# Reading an antibody interface on a PemK/MazF toxin

An arginine on one of the target's helices, hydrogen-bonded to the backbone of an antibody light-chain loop, was the landmark of this site in the starting model. The target was a bacterial PemK/MazF family toxin from a type II toxin-antitoxin system, and the binder was an antibody Fv. All structures and outcomes described here are computed predictions that have not been verified by measurement.

Target sequence: MPVQAWRVYLIKFPLPDQPGKAITKFAVNLQEGRTIRHSPTMVCVIITTFQSAEPGKLYPTDVILTPEESGTKFGAKVLCNQIHTIDKPMIIDFKYRLSPATMREIDERLLLGVGIIKIEDLESETE

Starting design: VH: QVQLQQSGAELVKPGASVKISCKASGVNKRIYVDNWVKQRPGKGLEWIGQIHSVLDRLNYNGKFKGKATLTADKSSSTAYMQLSSLSSEDSAVYFCARRNFGSPGFGMDYWGQGTSVTVSS VL: DIQMTQTTSSLSASLGDRVTISCRASQDIYSRLNWYQQKPDGTVKLLIYYNSYLASGVPSRFSGSGSGTDYSLTISNLEQEDIATYFCQQSYSVELTFGGGTKLEIK

Here is the predicted structure of the unmutated complex.
Amino acid sequence: MPVQAWRVYLIKFPLPDQPGKAITKFAVNLQEGRTIRHSPTMVCVIITTFQSAEPGKLYPTDVILTPEESGTKFGAKVLCNQIHTIDKPMIIDFKYRLSPATMREIDERLLLGVGIIKIEDLESETE
Amino acid sequence: QVQLQQSGAELVKPGASVKISCKASGVNKRIYVDNWVKQRPGKGLEWIGQIHSVLDRLNYNGKFKGKATLTADKSSSTAYMQLSSLSSEDSAVYFCARRNFGSPGFGMDYWGQGTSVTVSS
Amino acid sequence: DIQMTQTTSSLSASLGDRVTISCRASQDIYSRLNWYQQKPDGTVKLLIYYNSYLASGVPSRFSGSGSGTDYSLTISNLEQEDIATYFCQQSYSVELTFGGGTKLEIK
């Protein structure tokens, strides 16, 4: 399956503590161009669907997807601190394309997710 | 919390240039996006462009390409906007506005007091 | 380029009223909409970001709602300090655009 930028895929995600078992997750490909076209792997971040109208705790690395963007009842979040390399055969299906706005948001949050910037760098000192 | 202090009012002649400064205090000094906004008398707000502190990325409203030049000095926490080839249409109040990095929806969290530029014939 | 339209340029209301200010985008912006308040002295502050989240220090009588192309700002229990011009602004595209503004007056 060709992997393209700004695409959300359904993947088999291995459980490291349960050999031979995997769960299904949504993931966003982070790579583009010739690197992803010829690579046997995809570098991605995980998406978690909200289970209710109240999405719970949001971390500074999270990017919000609306119900309309994600095609889900309550929306979803992109977990920009959960960066993974997966083998392309683990990709089950293409699901949808992210907007340029969402990809800009992901790009910013990845700086936190990979530690180029720290959470304390985002805090304003009150005194 | 961030406070943005802009340079004082400018009275300039047509064809000249002006450089407006915007100094930040009490801010996260490494990571921010500084925006510039124009408001002519009795008119709405018009986005000019932005400069991203970490990525050193510039984005301009196409209307202001060639008119406005955005720069920044991270060591002094000061952003600058230079307006060139001034005409009467450039007479306005100019705001700087800083966005927190990582804010959902990219809202401009902090605004300077504005700098009045008057181009006289 | 995404055009933001506030069809009501001026609005009068009484203290204690509920006021709704409308904003429409020329295309879907997926809740990437912010609201700003400009006081008569010219000072500007962020009220609402990402459609419905209150900025720090903003009273809960302000709320934002909408989706797709249609968004609104609601002010409940109108107070004297709410005399201002209100601007919507989209952040879906890299080139940010503002609505024309809605001036709110107390009668």

Binder residues carry H: for the heavy chain or L: for the light chain, and target residues have no prefix. Numbering runs sequentially along each chain and follows no antibody scheme. Each trial was made from, and compared with, the best design so far, called the reference.

## 1. L:Y92T

In CDR-L3, L:Tyr92 rested against Ser99, and its backbone hydrogen-bonded to the landmark arginine, Arg104. Substituting threonine was predicted to be unfavorable for binding, and the starting design remained the reference.

The variant could not be placed reliably on the target, so its contacts are unknown. Threonine offers the same backbone, which suggests that its short, branched side chain was a poor replacement for the ring.

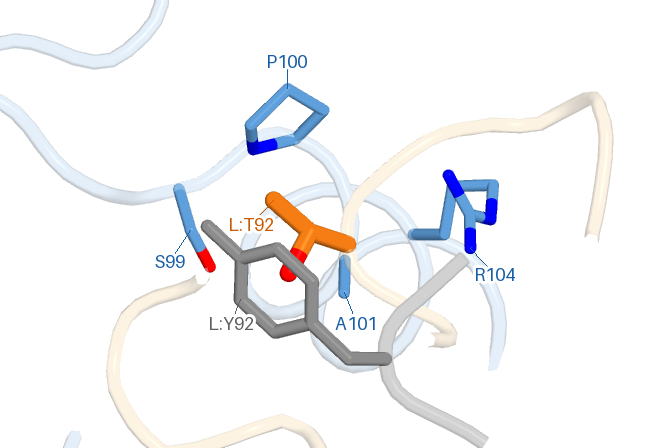
L:Y92T is shown with the old side chain in gray, the new one in orange, and target residues Ser99, Pro100, Ala101 and Arg104 in blue. Only one of the repeated predictions is pictured each time, with dashes for its possible hydrogen bonds; only those that persist from model to model count as bonds in the text.

## 2. L:Y30E

L:Tyr30, in CDR-L1, lay against Glu68 and Glu69. With glutamate in its place, modelled engagement of the target was reduced relative to the reference.

No dependable pose emerged. A likely explanation is repulsion, since the substitution put a negative charge where the binder had faced acidic side chains.

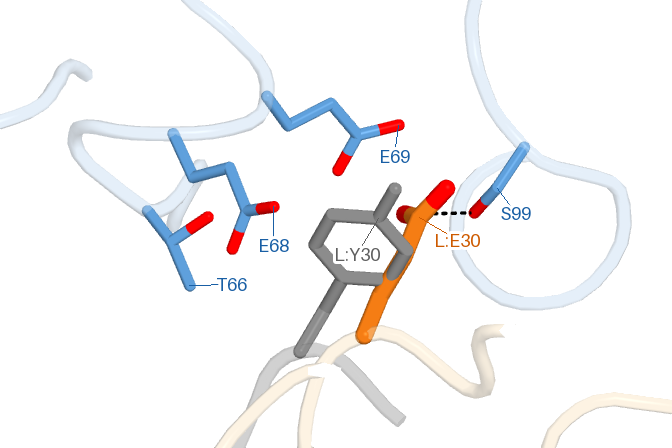
L:Y30E is shown with target residues Thr66, Glu68, Glu69 and Ser99.

## 3. L:Y92K

This trial put lysine in place of L:Tyr92, the neighbor of Ser99 and Arg104. The complex was predicted to form far less readily, and the tyrosine stayed.

The pose was again too uncertain to read. Losing the ring while bringing a positive charge near Arg104 could explain why lysine cost more than threonine.

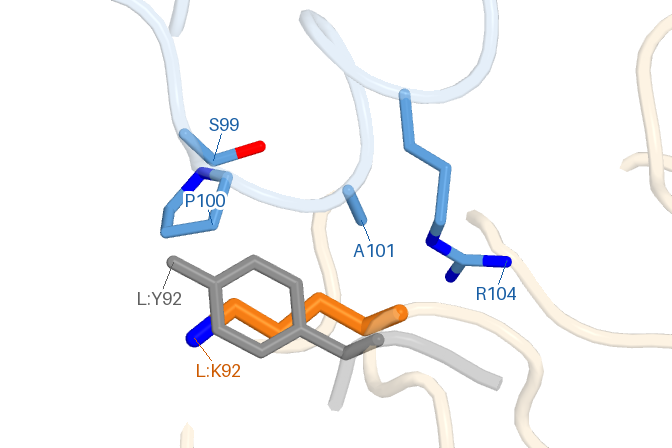
L:Y92K is shown with target residues Ser99, Pro100, Ala101 and Arg104.

## 4. H:F101L

H:Phe101, in CDR-H3, touched Glu108, Ile117 and Leu122. Carrying leucine there, the binder was greatly improved in predicted binding and became the reference.

H:Leu101 still touched Glu108, and its backbone now hydrogen-bonded to Arg109, as did that of H:Gly105. H:Pro104 also met Leu58. In exchange, the salt bridge from H:Arg30 to Asp121 disappeared, H:Phe106 and L:Ser91 let go of Arg104, and H:Arg99 came close to the like-charged Arg109. The smaller side chain probably allowed the loop to settle around Arg109, a gain that apparently outweighed those costs.

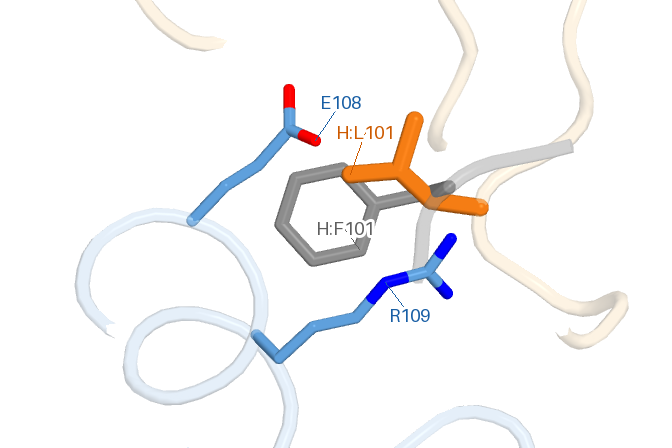
H:F101L is shown with target residues Glu108 and Arg109, the old binder superimposed on the new pose.

## 5. L:N51A

L:Asn51, in CDR-L2, had no persistent contact with the target. The alanine variant outperformed the reference in modelled binding, so the substitution was carried forward alongside H:F101L.

Alanine made no lasting contact either, but its neighbor L:Tyr50 gained a hydrogen bond to Glu105. The benefit was presumably indirect: a residue that does not touch the target can still shape a loop and position one that does.

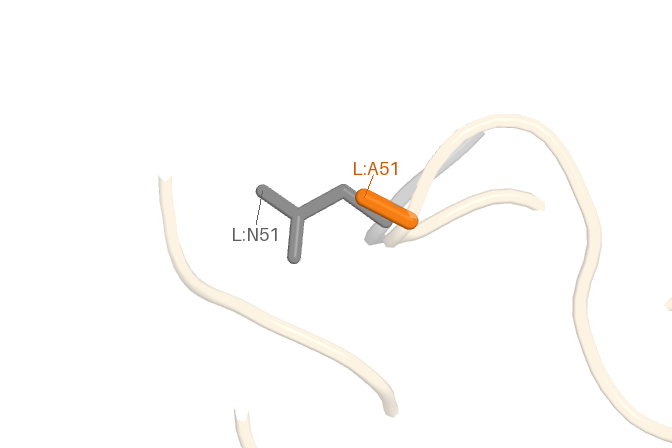
L:N51A is shown with no target residue near enough to draw.

## 6. H:S103T

H:Ser103, in CDR-H3, hydrogen-bonded to Arg109 through its backbone. Threonine, which adds a methyl group, was computed to be unfavorable and was not kept.

The backbone bond survived and L:Tyr92 gained contact with Ser99. However, packing was lost between H:Pro104 and Pro60, L:Arg32 and Glu105, and L:Tyr50 and Leu58. Branching next to the backbone restricts a residue's conformations, and may have nudged this loop and its neighbors.

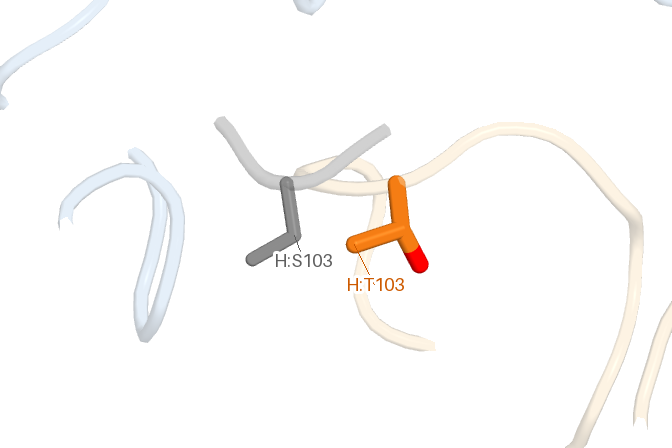
H:S103T is shown with no target residue within drawing distance.

## 7. H:P104Y

Next along CDR-H3, H:Pro104 sat against Leu58 and Pro60. Tyrosine at this position sharply reduced predicted engagement, and the reference stood.

The tyrosine itself found partners, touching Leu58, Tyr59 and Ile64 and hydrogen-bonding to the Leu58 backbone, and the light chain gained some packing too. Yet Arg109 lost its hydrogen bond to H:Gly105 and its contact with H:Phe106. Proline's rigid ring probably maintained a loop shape that the new contacts could not make up for.

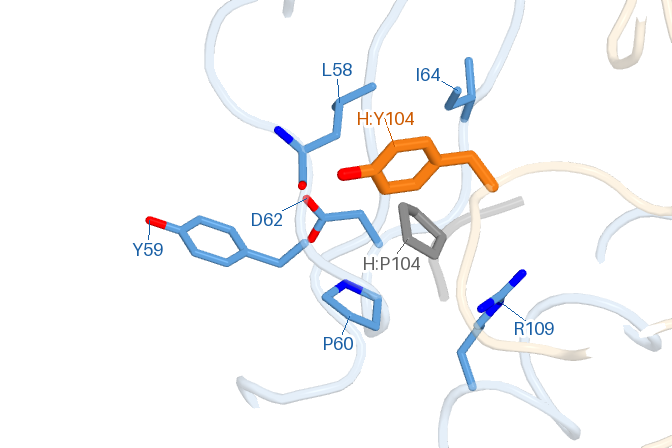
H:P104Y is shown with target residues including Leu58, Tyr59, Pro60, Ile64 and Arg109.

## 8. H:F106K

H:Phe106, also in CDR-H3, leaned on Glu105 and Arg109. With lysine substituted, the complex was expected to form less readily, so the reference was unchanged.

Lysine touched Glu105 without forming a salt bridge. H:Pro104 came away from Leu58 and Pro60, and H:Gly105 lost its bond to Arg109. A positive charge beside Arg109 may have unsettled the loop.

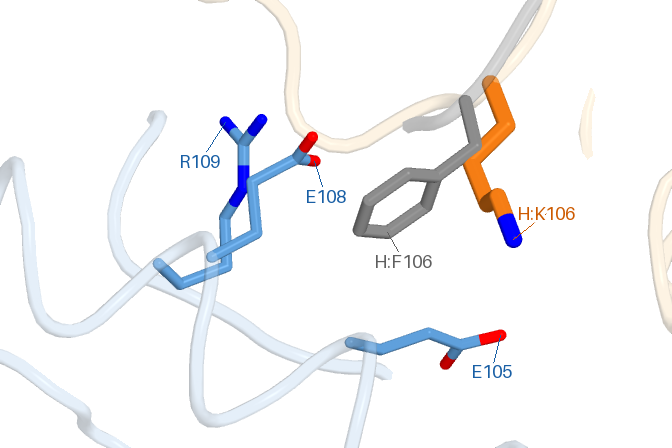
H:F106K is shown with target residues Glu105, Glu108 and Arg109.

## 9. L:Y92F

In the current reference, L:Tyr92 touched Ala101 and retained its backbone bond to Arg104. Carrying phenylalanine, the binder was essentially unchanged in predicted binding, and the substitution was not adopted.

Both interactions persisted, so the hydroxyl appeared dispensable. Together with the threonine and lysine trials, though those used an earlier reference, this pointed to the aromatic ring as the useful feature.

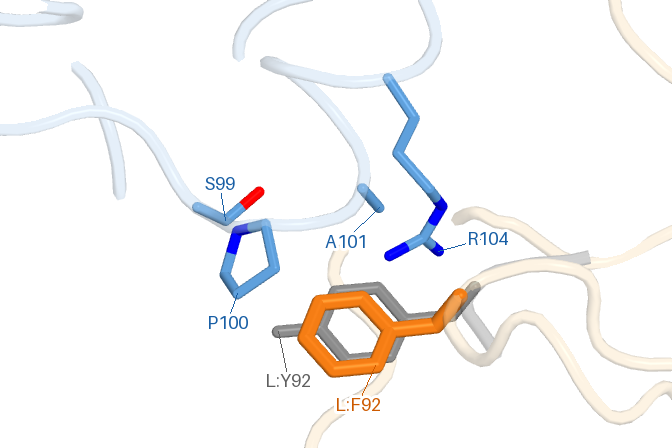
L:Y92F is shown with target residues Ser99, Pro100, Ala101 and Arg104.

## 10. L:Y30R

By now, L:Tyr30 rested against Glu69 alone. The arginine variant's modelled binding paralleled that of the reference, which was retained.

L:Arg30 formed a salt bridge with Glu69, but L:Arg32 lost its own bridge to that residue. Farther away, H:Lys29 met Leu122 while H:Val54 left Ile117. Positive charge seemed to suit this acidic patch better than glutamate had, but handing a salt bridge between arginines probably added little.

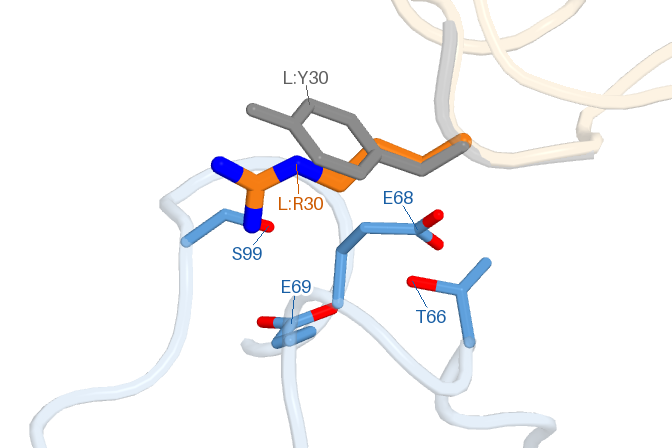
L:Y30R is shown with target residues Thr66, Glu68, Glu69 and Ser99.

## 11. L:Y50I

L:Tyr50, in CDR-L2, lay against Leu58 and Ile64 and hydrogen-bonded to Glu105. Isoleucine was predicted to be strongly unfavorable and was not carried forward.

It kept only the Ile64 contact, and the binder shifted on the target. Although L:Ser31 reached Thr66 and L:Tyr92 reached Ser99, H:Pro104 lost Leu58 and Pro60, and H:Phe106 lost Arg109. Tyrosine likely suited this spot by pairing a broad nonpolar ring with a polar tip, though the trial did not separate their contributions.

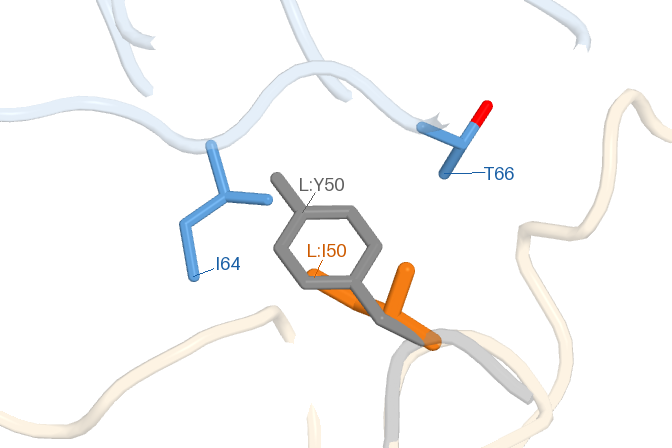
L:Y50I is shown with target residues Ile64 and Thr66, the old binder superimposed on the new pose.

## 12. H:I31K

H:Ile31, in CDR-H1, contacted the hydrophobic pair Ile117 and Leu122. With lysine, computed engagement was comparable to the reference, and isoleucine stayed.

Lysine touched the same pair, presumably using the hydrocarbon part of its long side chain. Elsewhere, L:Tyr50 gained packing against Glu105, while L:Asp28 approached the similarly charged Glu68.

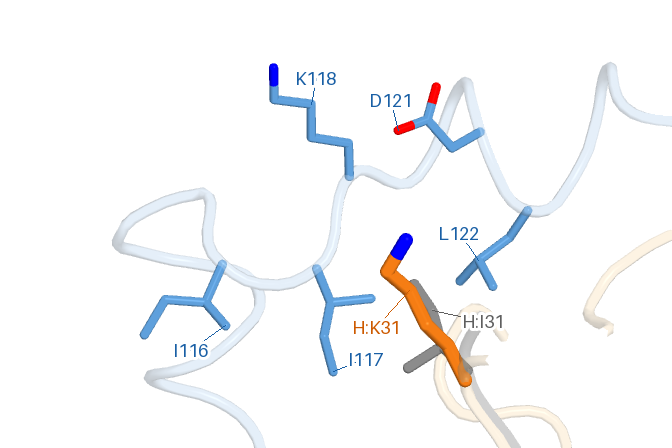
H:I31K is shown with target residues Ile116, Ile117, Lys118, Asp121 and Leu122.

## 13. H:N28L

H:Asn28, also in CDR-H1, touched Leu122 and hydrogen-bonded to its backbone. With leucine there, the complex was predicted to form about as readily, leaving the reference in place.

H:Leu28 only grazed Leu122 and Ser124, while Glu68 gained contact with L:Tyr30 and came near L:Asp28. Losing the hydrogen bond at no clear cost suggested that it had contributed little.

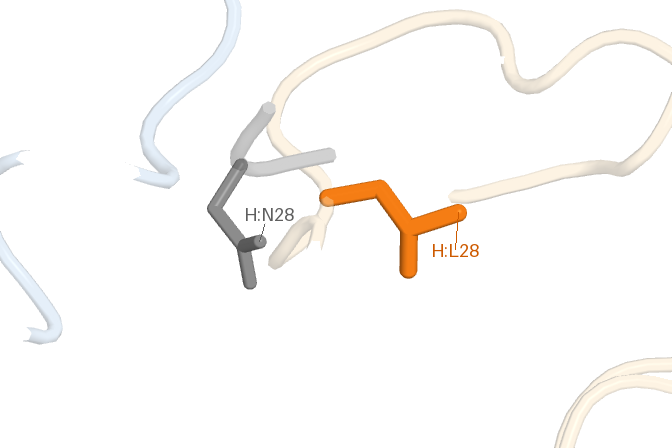
H:N28L is shown with the old binder superimposed on the new pose and no target residue near enough to draw.

## 14. H:F106L

This trial replaced H:Phe106, still against Glu105 and Arg109, with leucine. The resulting binder was improved in predicted binding and became the reference.

Leucine touched Glu105 but not Arg109, and L:Arg32 lost its packing against Glu105, so the contacts alone do not explain the gain. Unlike lysine, however, leucine preserved the interactions of H:Pro104 and H:Gly105. A compact, uncharged side chain may simply have fitted more comfortably.

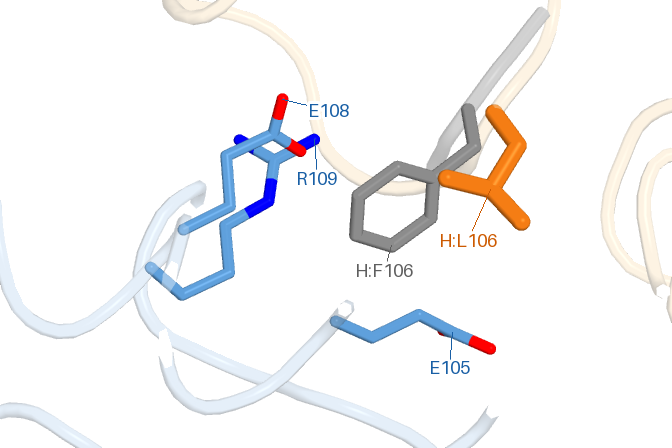
H:F106L is shown with target residues Glu105, Glu108 and Arg109.

## 15. H:S103K

H:Ser103 still met Arg109 through a backbone hydrogen bond. The lysine variant roughly matched the reference in modelled binding, and serine was retained.

The bond remained and no other contacts changed. Lysine is larger than threonine but unbranched, which suggests that shape near the backbone mattered more here than length.

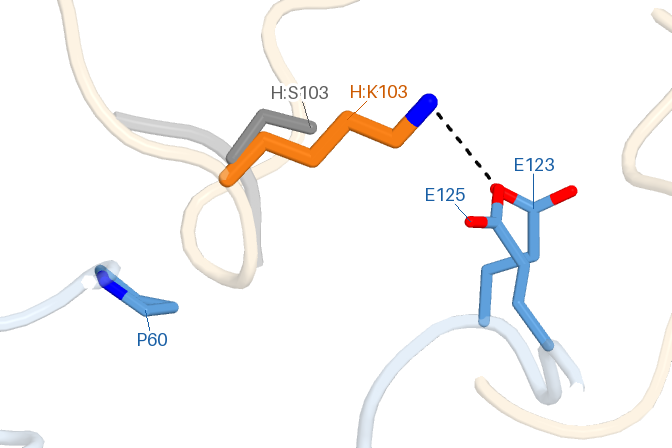
H:S103K is shown with target residues Pro60, Glu123 and Glu125.

## The resulting design

The best design overall came from trial 14 and combined H:F101L, L:N51A and H:F106L. Its predicted binding was far better than that of the starting design, and its interface was modelled with confidence.

Final design: VH: QVQLQQSGAELVKPGASVKISCKASGVNKRIYVDNWVKQRPGKGLEWIGQIHSVLDRLNYNGKFKGKATLTADKSSSTAYMQLSSLSSEDSAVYFCARRNLGSPGLGMDYWGQGTSVTVSS VL: DIQMTQTTSSLSASLGDRVTISCRASQDIYSRLNWYQQKPDGTVKLLIYYASYLASGVPSRFSGSGSGTDYSLTISNLEQEDIATYFCQQSYSVELTFGGGTKLEIK

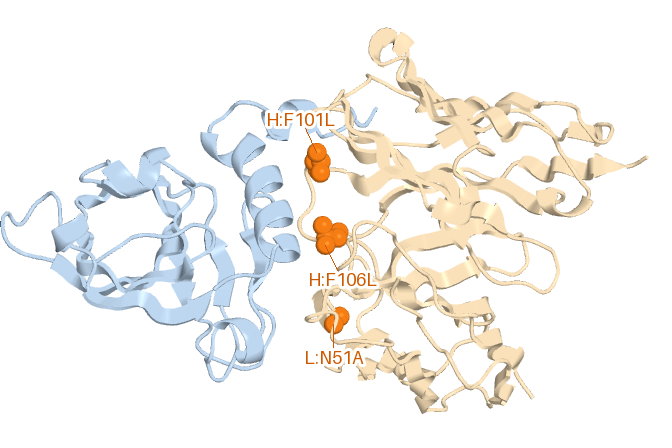
The whole final complex is shown with the target in pale blue, the binder in pale orange, and the side chains that differ from the start as orange spheres.

## What this target wants from a binder

The predictions favored a binder fitted around the target helix bearing Arg104, Glu105, Glu108 and Arg109. CDR-H3 held Arg109 through the backbones of H:Leu101, H:Ser103 and H:Gly105, so its side chains seemed to matter largely for loop shape. Leucine was preferred over phenylalanine at H:101 and H:106, an unbranched residue at H:103, and proline at H:104, against Leu58, Tyr59 and Pro60. H:His52 and H:Arg99 supplied polar partners for Glu108, although neither was varied.

On the light chain, the predictions favored tyrosine at L:50 to span Leu58, Ile64 and Glu105, alanine beside it at L:51, and an aromatic ring at L:92, whose backbone held Arg104. L:Arg32, also untested, formed salt bridges with Glu69 and Glu105. There was more latitude at H:28, H:31 and L:30, which tolerated leucine, lysine and arginine respectively.

The models argued against an acidic residue at L:30, lysine at H:106, threonine at H:103, tyrosine at H:104, and removing the ring at L:50 or L:92. More broadly, they favored preserving the fit of CDR-H3 around Arg109 over adding contacts at its expense.